# Recognition of TonB by an antibody Fv

The surface covered by this antibody Fv ran along an exposed strand of the energy transducer TonB from Sphaerotilaceae, then around a loop and onto a helix. It offered small hydrophobic patches among many charged side chains. Nothing was measured in the laboratory: all structures were computed, and each outcome reflected a model's assessment of the interface.

Target sequence, possibly a single domain: MIARIKPNIVFVDDLATNPEAVVLVRLAPDGRIIGHKLVRSSGVREWDQAVQRAIERTEVLPRDVDGRVPSSMEITFRPRE

Starting Fv: VH: QVQLQQSGPGLVKPSQTLSLTCGISGDLVNSTSAYWNWLRQSPSRGLEWLGRTTFKSKWLNDYAVSMKSRITINPDTSRNQFSLQLNSVTPEDTAVYYCARTNNYVSPDNEPGFSVWGRGTLVTVSS VL: QSVLTQPPSASGTPGQRVTISCSGSSSKVEIIDVNWYQQVPGKPPKLLIYYTYFRASGVSDRFSGSKSGTSASLAISGLQSEDEADYYCEADERYSFTSVFGGGTKLTVL

A model of the two together, with the target as the first chain:
């Protein structure tokens, strides 16, 4: 699921740190993203913004192998894995 | 610039329904980037979030657990407003009621949190 | 639901630095970020700080936010008489799309 969002992240990573943002994503039964909120700020405004914009650009997450989609999920984002 | 204008009666009798309306200018109630909230404030309980409505291909509502048996928030796209109905009120529901807007994402032009507020409406529940 | 605890009052003299704490009563709020609001009597709350750290547009840099563990703090440096107001913290619950406020702190400028 994060692999669908990562390509939409626009961020110039010139930081010495690897900031961590946690976002709660609300999903419709068809996998469409219907809401999100930043549960934990990374402390870096530009990273927090880049992640949330990427979620908005993604619009839909794929169903899992059973064809199911959770109603919500927390996703952790760092510029470097 | 988004502005919120509240209206509704200031006095409601116990066991009746409290009903308030919040008009929106500078945005649309069905904007997919906004949450439309109701809150209240009293000396005994402080500031309380009551619920919100938002449009994401359909209307989605979230209510405070303590309120969800009595509360309804309804959008009205034709009048560009949203309303609060609180059933079976008691004197403990006496408060200043606020409507407020929340963005659903952070950007240079849009701050999260309750950044735009109505002026507030004092509602007294009394015989 | 989670409860956010604030001291009911705080005080300081002009020029001092004052901090106001906001702490969760359950382990589920340990990593939740908070927003901070200022409320002058007779007016609605005004957003000061969002996501624990960031000043809202038009807010003086005398206001700053931080957190440690399950506690968040609002700091006001160079205290001024117009800072006398009520201050609220607010957070979303971690596993839902609901919001909760702290009880508020009345700041007196002596």
């Amino acid at each position: 699921m994060i692999a669908r969002i990562k390509p939409n992240i626009v961020f110039v990573d010139d930081l010495a740190t690897n900031p961590e943002a946690v976002v709660l994503v609300r999903l419709a039964p068809d996998g469409r993203i219907i809401g999100h909120k930043l549960v934990r700020s990374s402390g870096v405004r530009e990273w927090d913004q880049a992640v949330q914009r990427a979620i908005e650009r993604t619009e839909v997450l794929p169903r899992d192998v059973d064809g199911r989609v959770p109603s919500s999920m927390e996703i952790t984002f760092r510029p470097r894995e | 610039q988004v502005q919120l204008q509240q209206s509704g009666p200031g006095l409601v009798k116990p066991s009746q329904t409290l009903s308030l309306t919040c008009g929106i200018s500078g945005d649309l109630v069905n904007s997919t980037s906004a949450y439309w909230n109701w809150l209240r404030q009293s000396p005994s309980r402080g500031l309380e979030w009551l619920g919100r409505t938002t449009f994401k291909s359909k209307w989605l509502n979230d209510y405070a657990v303590s309120m969800k048996s009595r509360i309804t928030i309804n959008p009205d796209t034709s009048r560009n407003q949203f309303s609060l109905q609180l059933n079976s009120v008691t004197p403990e529901d006496t408060a200043v009621y606020y409507c407020a807007r929340t963005n659903n994402y952070v950007s240079p032009d849009n701050e999260p949190g309750f950044s735009v507020w109505g002026r507030g409406t004092l509602v007294t529940v009394s015989s | 639901q989670s409860v956010l605890t604030q001291p009911p009052s705080a005080s300081g003299t002009p020029g001092q630095r004052v901090t106001i704490s906001c702490s969760g009563s359950s382990s589920k709020v340990e990593i939740i970020d908070v927003n901070w609001y200022q409320q002058v009597p007779g007016k609605p709350p005004k957003l000061l700080i969002y996501y624990t750290y960031f000043r809202a547009s038009g807010v003086s840099d005398r206001f700053s936010g931080s957190k440690s563990g399950t506690s968040a703090s609002l700091a006001i440096s160079g205290l001024q008489s117009e800072d006398e107001a009520d201050y609220y913290c607010e957070a979303d619950e971690r596993y839902s799309f609901t919001s909760v406020f702290g009880g508020g702190t009345k700041l007196t400028v002596l």

Numbering is sequential along each chain, rather than by an antibody convention. Binder residues carry the prefix VH or VL, and unprefixed residues belong to TonB. Each candidate was built from and compared with the incumbent, the best design up to that point.

1. Within the binder, VH S107V and VL F54W decreased predicted affinity. In CDR-H3, VH S107 had only grazed Q49 and R53, while VL F54 in CDR-L2 had rested against G43, V44 and R45, where loop met helix. The larger indole may have fitted poorly there, but the candidate could not be placed reliably and neither mutation could be singled out. The starting design remained the incumbent.

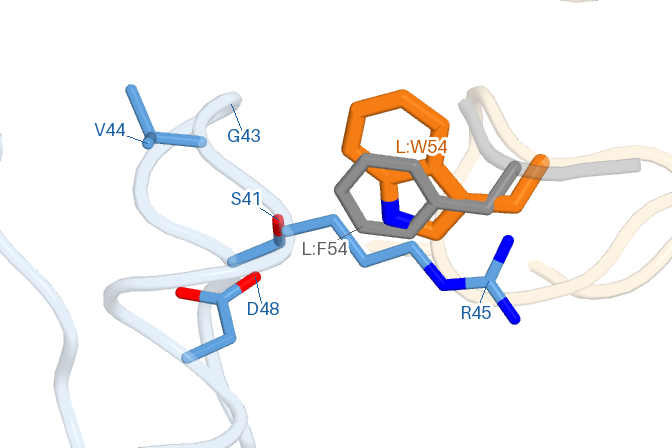
VL F54W beside G43, V44 and R45, with the old side chain gray, the new one orange and target residues blue. Here and below, any dashes link polar atoms that lie close in one sampled model; the description keeps to bonds found in a majority of the models.

2. With VH Y105F, VH V106I and VL F97W, affinity was expected to increase greatly. In CDR-H3, VH F105 met Q49 where the tyrosine had met E56. VH I106 kept the valine's contact with Q52, exchanged Q49 for R53 and E56, and formed a backbone hydrogen bond with R53. In CDR-L3, VL W97 covered L24, R26, G35, H36 and K37 as before and also reached V25. A broader ring plausibly suited the opening left by the tiny G35, although the credit could not be divided. All three mutations were carried forward.

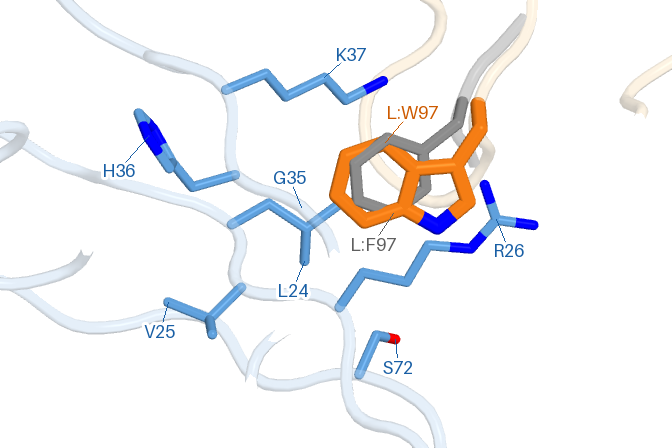
VL F97W against L24, V25, R26, G35, H36 and K37.

3. The predicted effect of VH P108D and VL D33L on binding was a large reduction. VH P108 had lain at the fringe of the helix. VL D33, in CDR-L1, had touched R40 and S41, paired its backbone with that of V39, and hydrogen-bonded to the S41 backbone. Leucine offered no polar side chain for that role, and losing proline may have loosened CDR-H3. No dependable pose emerged, and the incumbent stood.

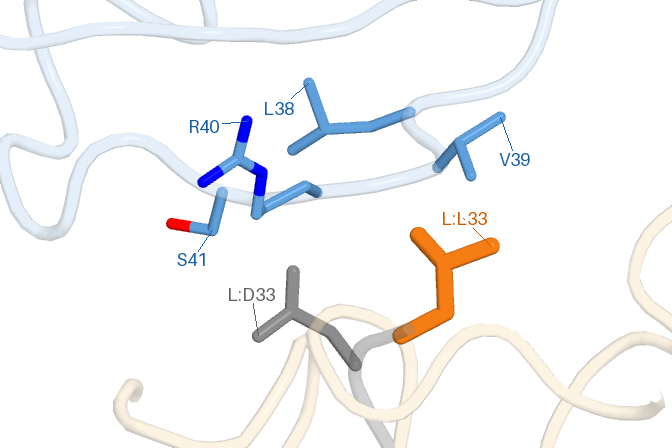
VL D33L near V39, R40 and S41, with the candidate laid onto the earlier design's pose.

4. All told, the VH I106M, VL I32L candidate was predicted to bind more strongly. The flexible, unbranched methionine lay along R45, D48, Q49 and Q52, giving up the isoleucine's contacts with R53 and E56. In CDR-L1, VL L32 turned a glancing contact with V39 into a closer hydrophobic one. Elsewhere, VH P108 settled against Q49 and VL E30 gained a salt bridge to R40. Both mutations passed into the new incumbent.

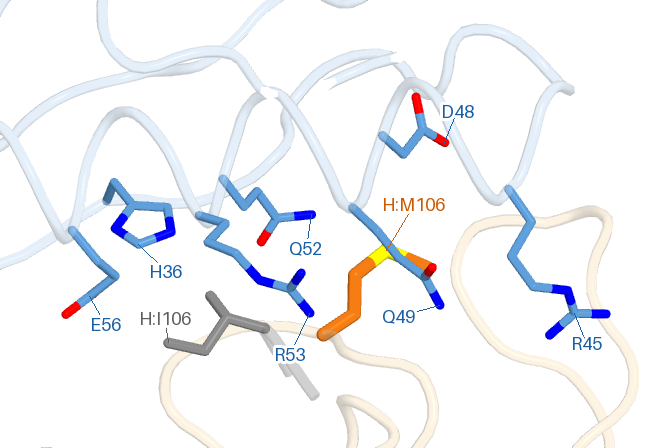
VH I106M along the helix at R45, D48, Q49, Q52, R53 and E56.

5. Within the binder, VH Y35D, VL E30L and VL Y51F sharply decreased predicted affinity. The Fv adopted a different pose. VH Y35 in CDR-H1 had brushed G35, and VL E30 had paired with R40, but neither replacement kept a steady contact. In CDR-L2, VL Y51 had touched L38 and hydrogen-bonded to Q52, whereas the phenylalanine lay far away at L24, R26 and K37. Removing both the charge and the hydroxyl may have left the orientation poorly specified. The candidate was discarded.

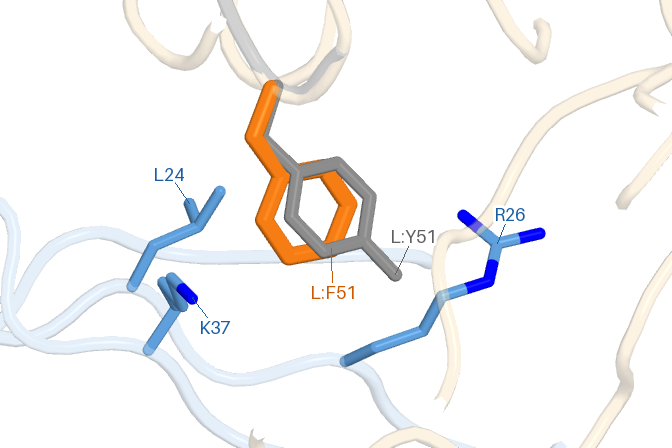
VL Y51F near L24, R26 and K37, with the old binder laid onto the new pose.

6. With VH S57T and VL W97F, affinity was expected to fall. Serine and threonine at VH 57, in CDR-H2, were equally marginal to R32. The smaller ring at VL 97 lost V25, and the hydrogen bond from VL Y51 to Q52 also disappeared. Read alongside candidate 2, this suggested a preference for tryptophan, which the incumbent retained.

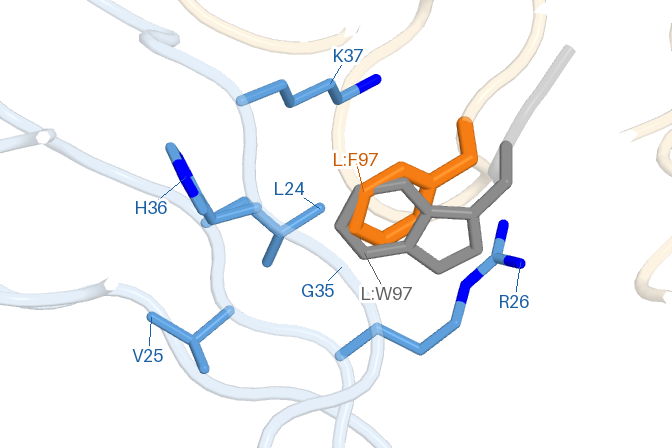
VL W97F over L24, V25, R26, G35, H36 and K37.

7. The predicted effect of VH L60I and VH N104S was an improvement in binding. Isoleucine, like leucine, gave CDR-H2 a hydrophobic contact with I34. In CDR-H3, the asparagine had skimmed H36 and E56, and the serine skimmed only H36. These contacts did not explain the gain. Both mutations were carried forward.

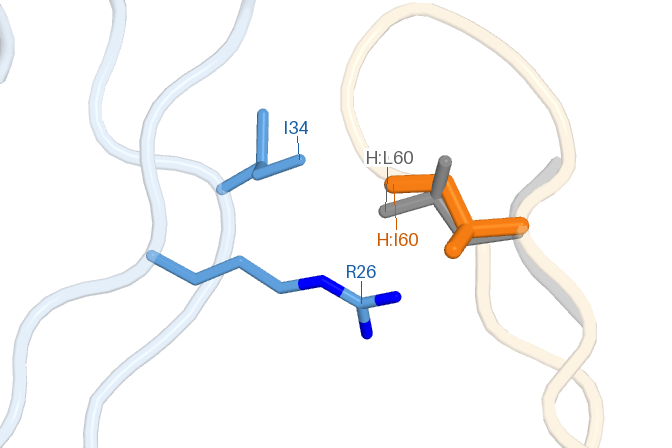
VH L60I beside I34 and R26.

8. All told, the VH P108D, VL D33L, VL F54Y candidate was predicted to bind far more weakly. The mutations replaced a peripheral proline near R53, the aspartate bonded to the S41 backbone, and the ring covering G43 to R45. As in candidate 3, which shared the first two, the model found no convincing arrangement, so little could be learned about the tyrosine. The incumbent was kept.

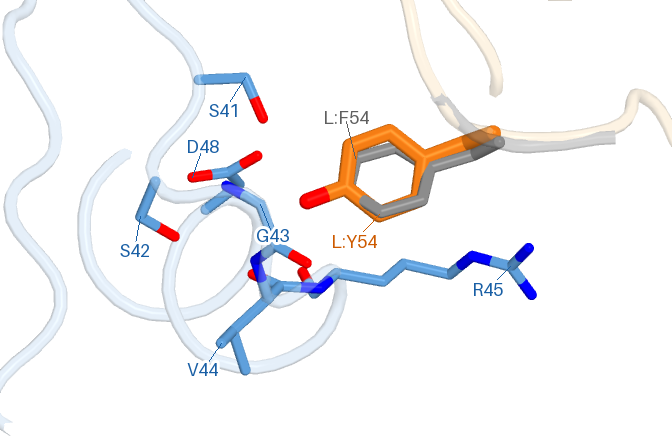
VL F54Y near G43, V44, R45 and D48, with the candidate laid onto the earlier design's pose.

9. Within the binder, VH M106I and VL F54Y lowered predicted affinity. In the incumbent, VH M106 now touched Q52 and made a backbone hydrogen bond with E56, and isoleucine did the same. VL Y54 added hydrogen bonds to D48 and the backbones of G43 and V44. VL D33 and VL Y51 gained bonds with S41, although VL Y53 lost G43. The richer network did not account for the decline, but new hydrogen bonds must repay the cost of displacing water, and these may not have. Neither mutation was retained.

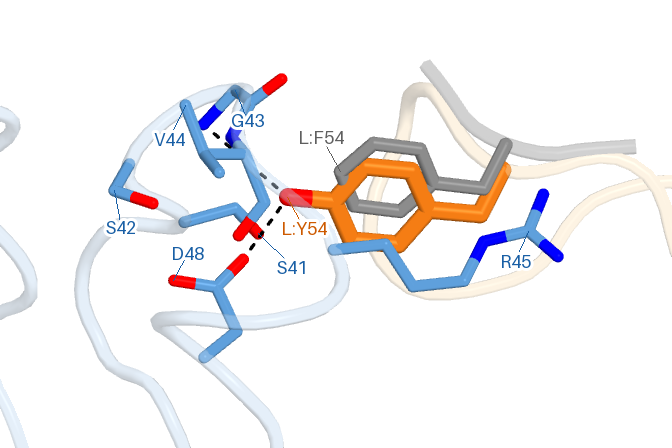
VL F54Y among S41, G43, V44, R45 and D48.

10. With VH M106I and VL R94Y, affinity was expected to decrease. The contacts of VH 106 were unchanged. In CDR-L3, VL Y94 touched V39 and hydrogen-bonded to E74, replacing the arginine's salt bridge, while VH K56 gained a backbone bond with R32. Lost charge pairing was a plausible cause, though the isoleucine, shared with candidate 9, could also have contributed. The incumbent stood.

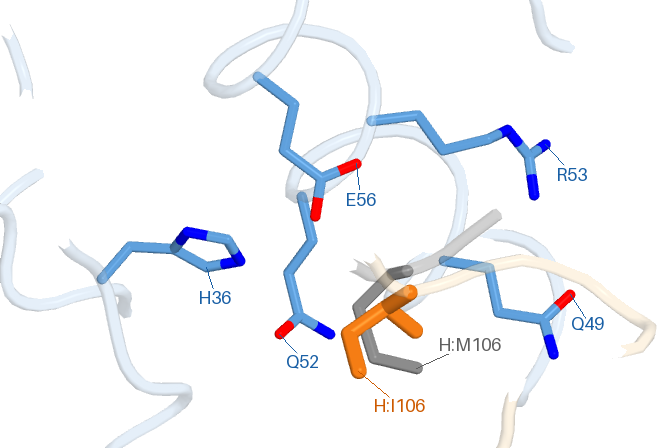
VH M106I near Q52, R53 and E56.

11. The predicted effect of VH K56L and VL E93D was a steep reduction in binding. VH K56, in CDR-H2, had leaned on I34, and VL E93, in CDR-L3, had made a backbone hydrogen bond with K37. Leucine might in principle have suited I34, and aspartate preserved the charge, yet no trustworthy pose was obtained. The cause remained unresolved, and both were dropped.

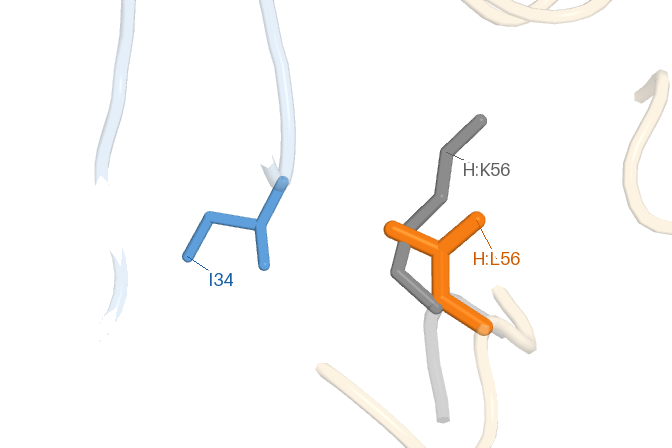
VH K56L beside I34.

12. All told, the VH I60V, VL F54A candidate was predicted to bind much more weakly. Valine still reached I34, but alanine abandoned G43 and V44 and only brushed R45. The pose shifted, bringing VH K56 and VH K58 to R32, the latter placing like charges together. The contacts of VH M106 with Q52, VL E30 with R40 and VL D33 with the S41 backbone were lost. The phenyl ring had probably braced this end of the interface, and it stayed in the incumbent.

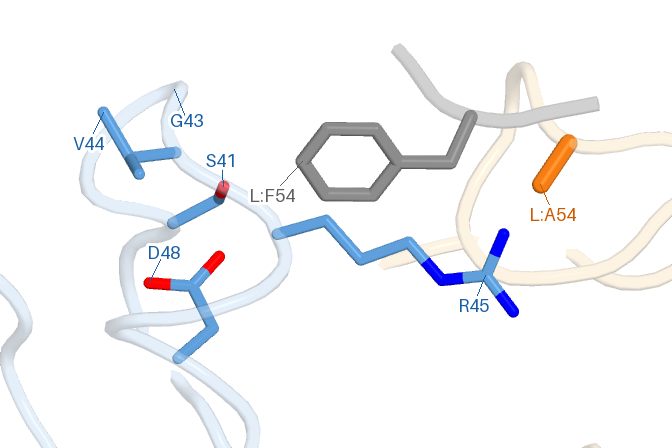
VL F54A beside G43, V44 and R45.

13. Within the binder, VL L32I and VL Y51L greatly decreased predicted affinity. Both residues at VL 32 made only slight contact with V39. VL L51 kept L38 but could not hydrogen-bond to Q52. VL Y53 also left S41 and G43, and VH M106 left Q52. Together with candidate 5, this suggested that the tyrosine usefully bridged strand and helix. The candidate was set aside.

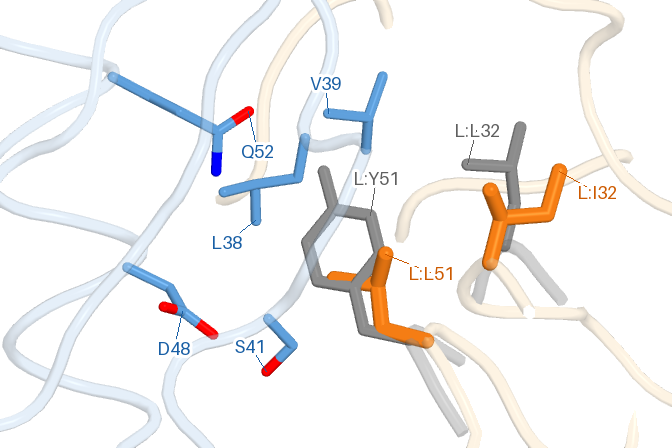
VL Y51L and VL L32I near L38, V39 and Q52.

14. With VH M106F and VH S107E, affinity was expected to decline. Phenylalanine spread over R45, D48, Q49 and Q52 but lacked the backbone bond to E56. Glutamate remained peripheral, like the serine, and formed no salt bridge with the nearby R53. Methionine had made the same contacts in candidate 4, so they did not explain the loss. The incumbent was unchanged.

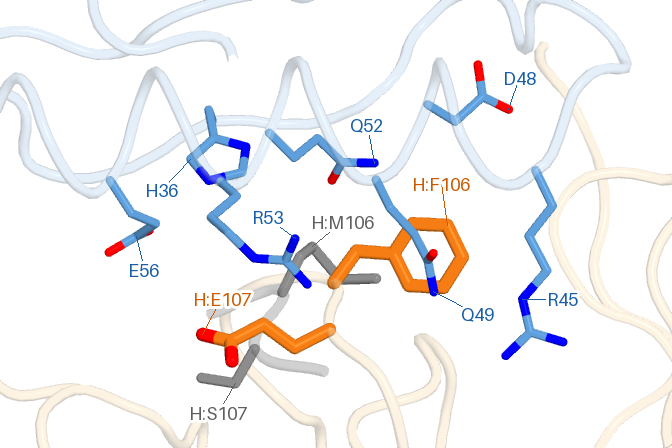
VH M106F and VH S107E along R45, D48, Q49, Q52, R53 and E56.

15. The predicted effect of VH P108D and VL R94Y was a reduction in binding. The aspartate made no lasting contact where proline had grazed R53, and VH M106 lost Q52. VL Y94 touched V39 and made a backbone bond with K37, but again traded the E74 salt bridge for a hydrogen bond. Because a pose survived VH P108D here, VL D33L became the likelier cause of the larger losses in candidates 3 and 8. Neither mutation was adopted.

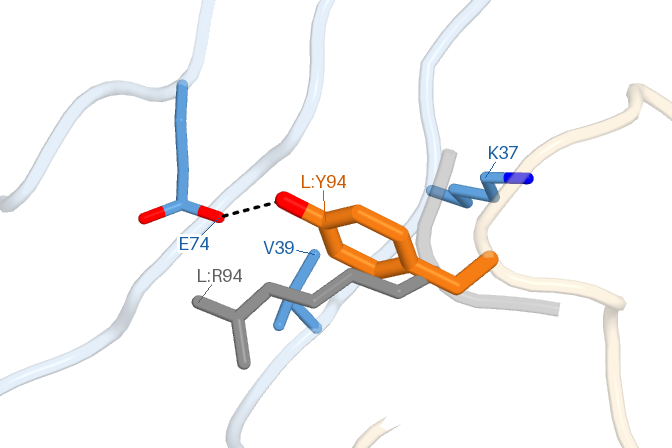
VL R94Y near K37, V39 and E74.

Candidate 7 was the best design overall, carrying VH L60I, VH N104S, VH Y105F, VH V106M, VL I32L and VL F97W. It was predicted to bind far more strongly than the starting Fv, with moderate confidence in its interface.

Final Fv: VH: QVQLQQSGPGLVKPSQTLSLTCGISGDLVNSTSAYWNWLRQSPSRGLEWLGRTTFKSKWINDYAVSMKSRITINPDTSRNQFSLQLNSVTPEDTAVYYCARTNSFMSPDNEPGFSVWGRGTLVTVSS VL: QSVLTQPPSASGTPGQRVTISCSGSSSKVEILDVNWYQQVPGKPPKLLIYYTYFRASGVSDRFSGSKSGTSASLAISGLQSEDEADYYCEADERYSWTSVFGGGTKLTVL

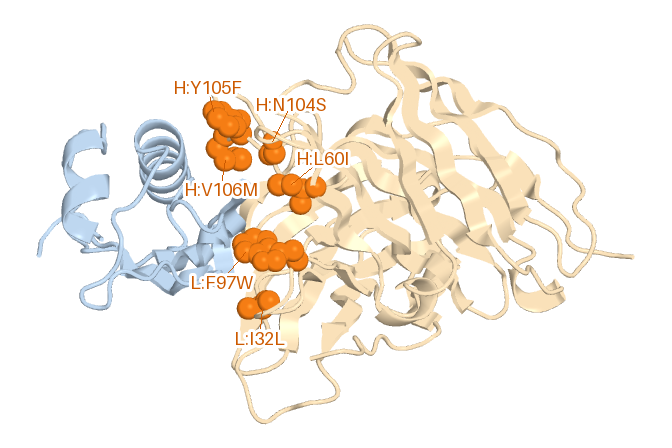
The final complex, with TonB pale blue, the Fv pale orange and side chains differing from the start as orange spheres.

Since mutations always came in groups, individual preferences remained inferences. The predictions favored a broad aromatic surface on the strands, with tryptophan at VL 97 over G35, and aliphatic contact with I34 from VH I60 and the stem of VH K56. Across the loop and helix, they favored phenylalanine at VL 54, tyrosines at VL 51 and VL 53, and the flexible methionine at VH 106 beside VH F105. The favored design paired VH D62 with R26, VL E30 with R40 and VL R94 with E74, and held hydrogen bonds from VL D33 to S41 and from VL E93 and VL S96 to K37. The predictions argued against replacing polar anchors with hydrophobic residues, shrinking the aromatic side chains, or assuming that extra hydrogen bonds would strengthen binding.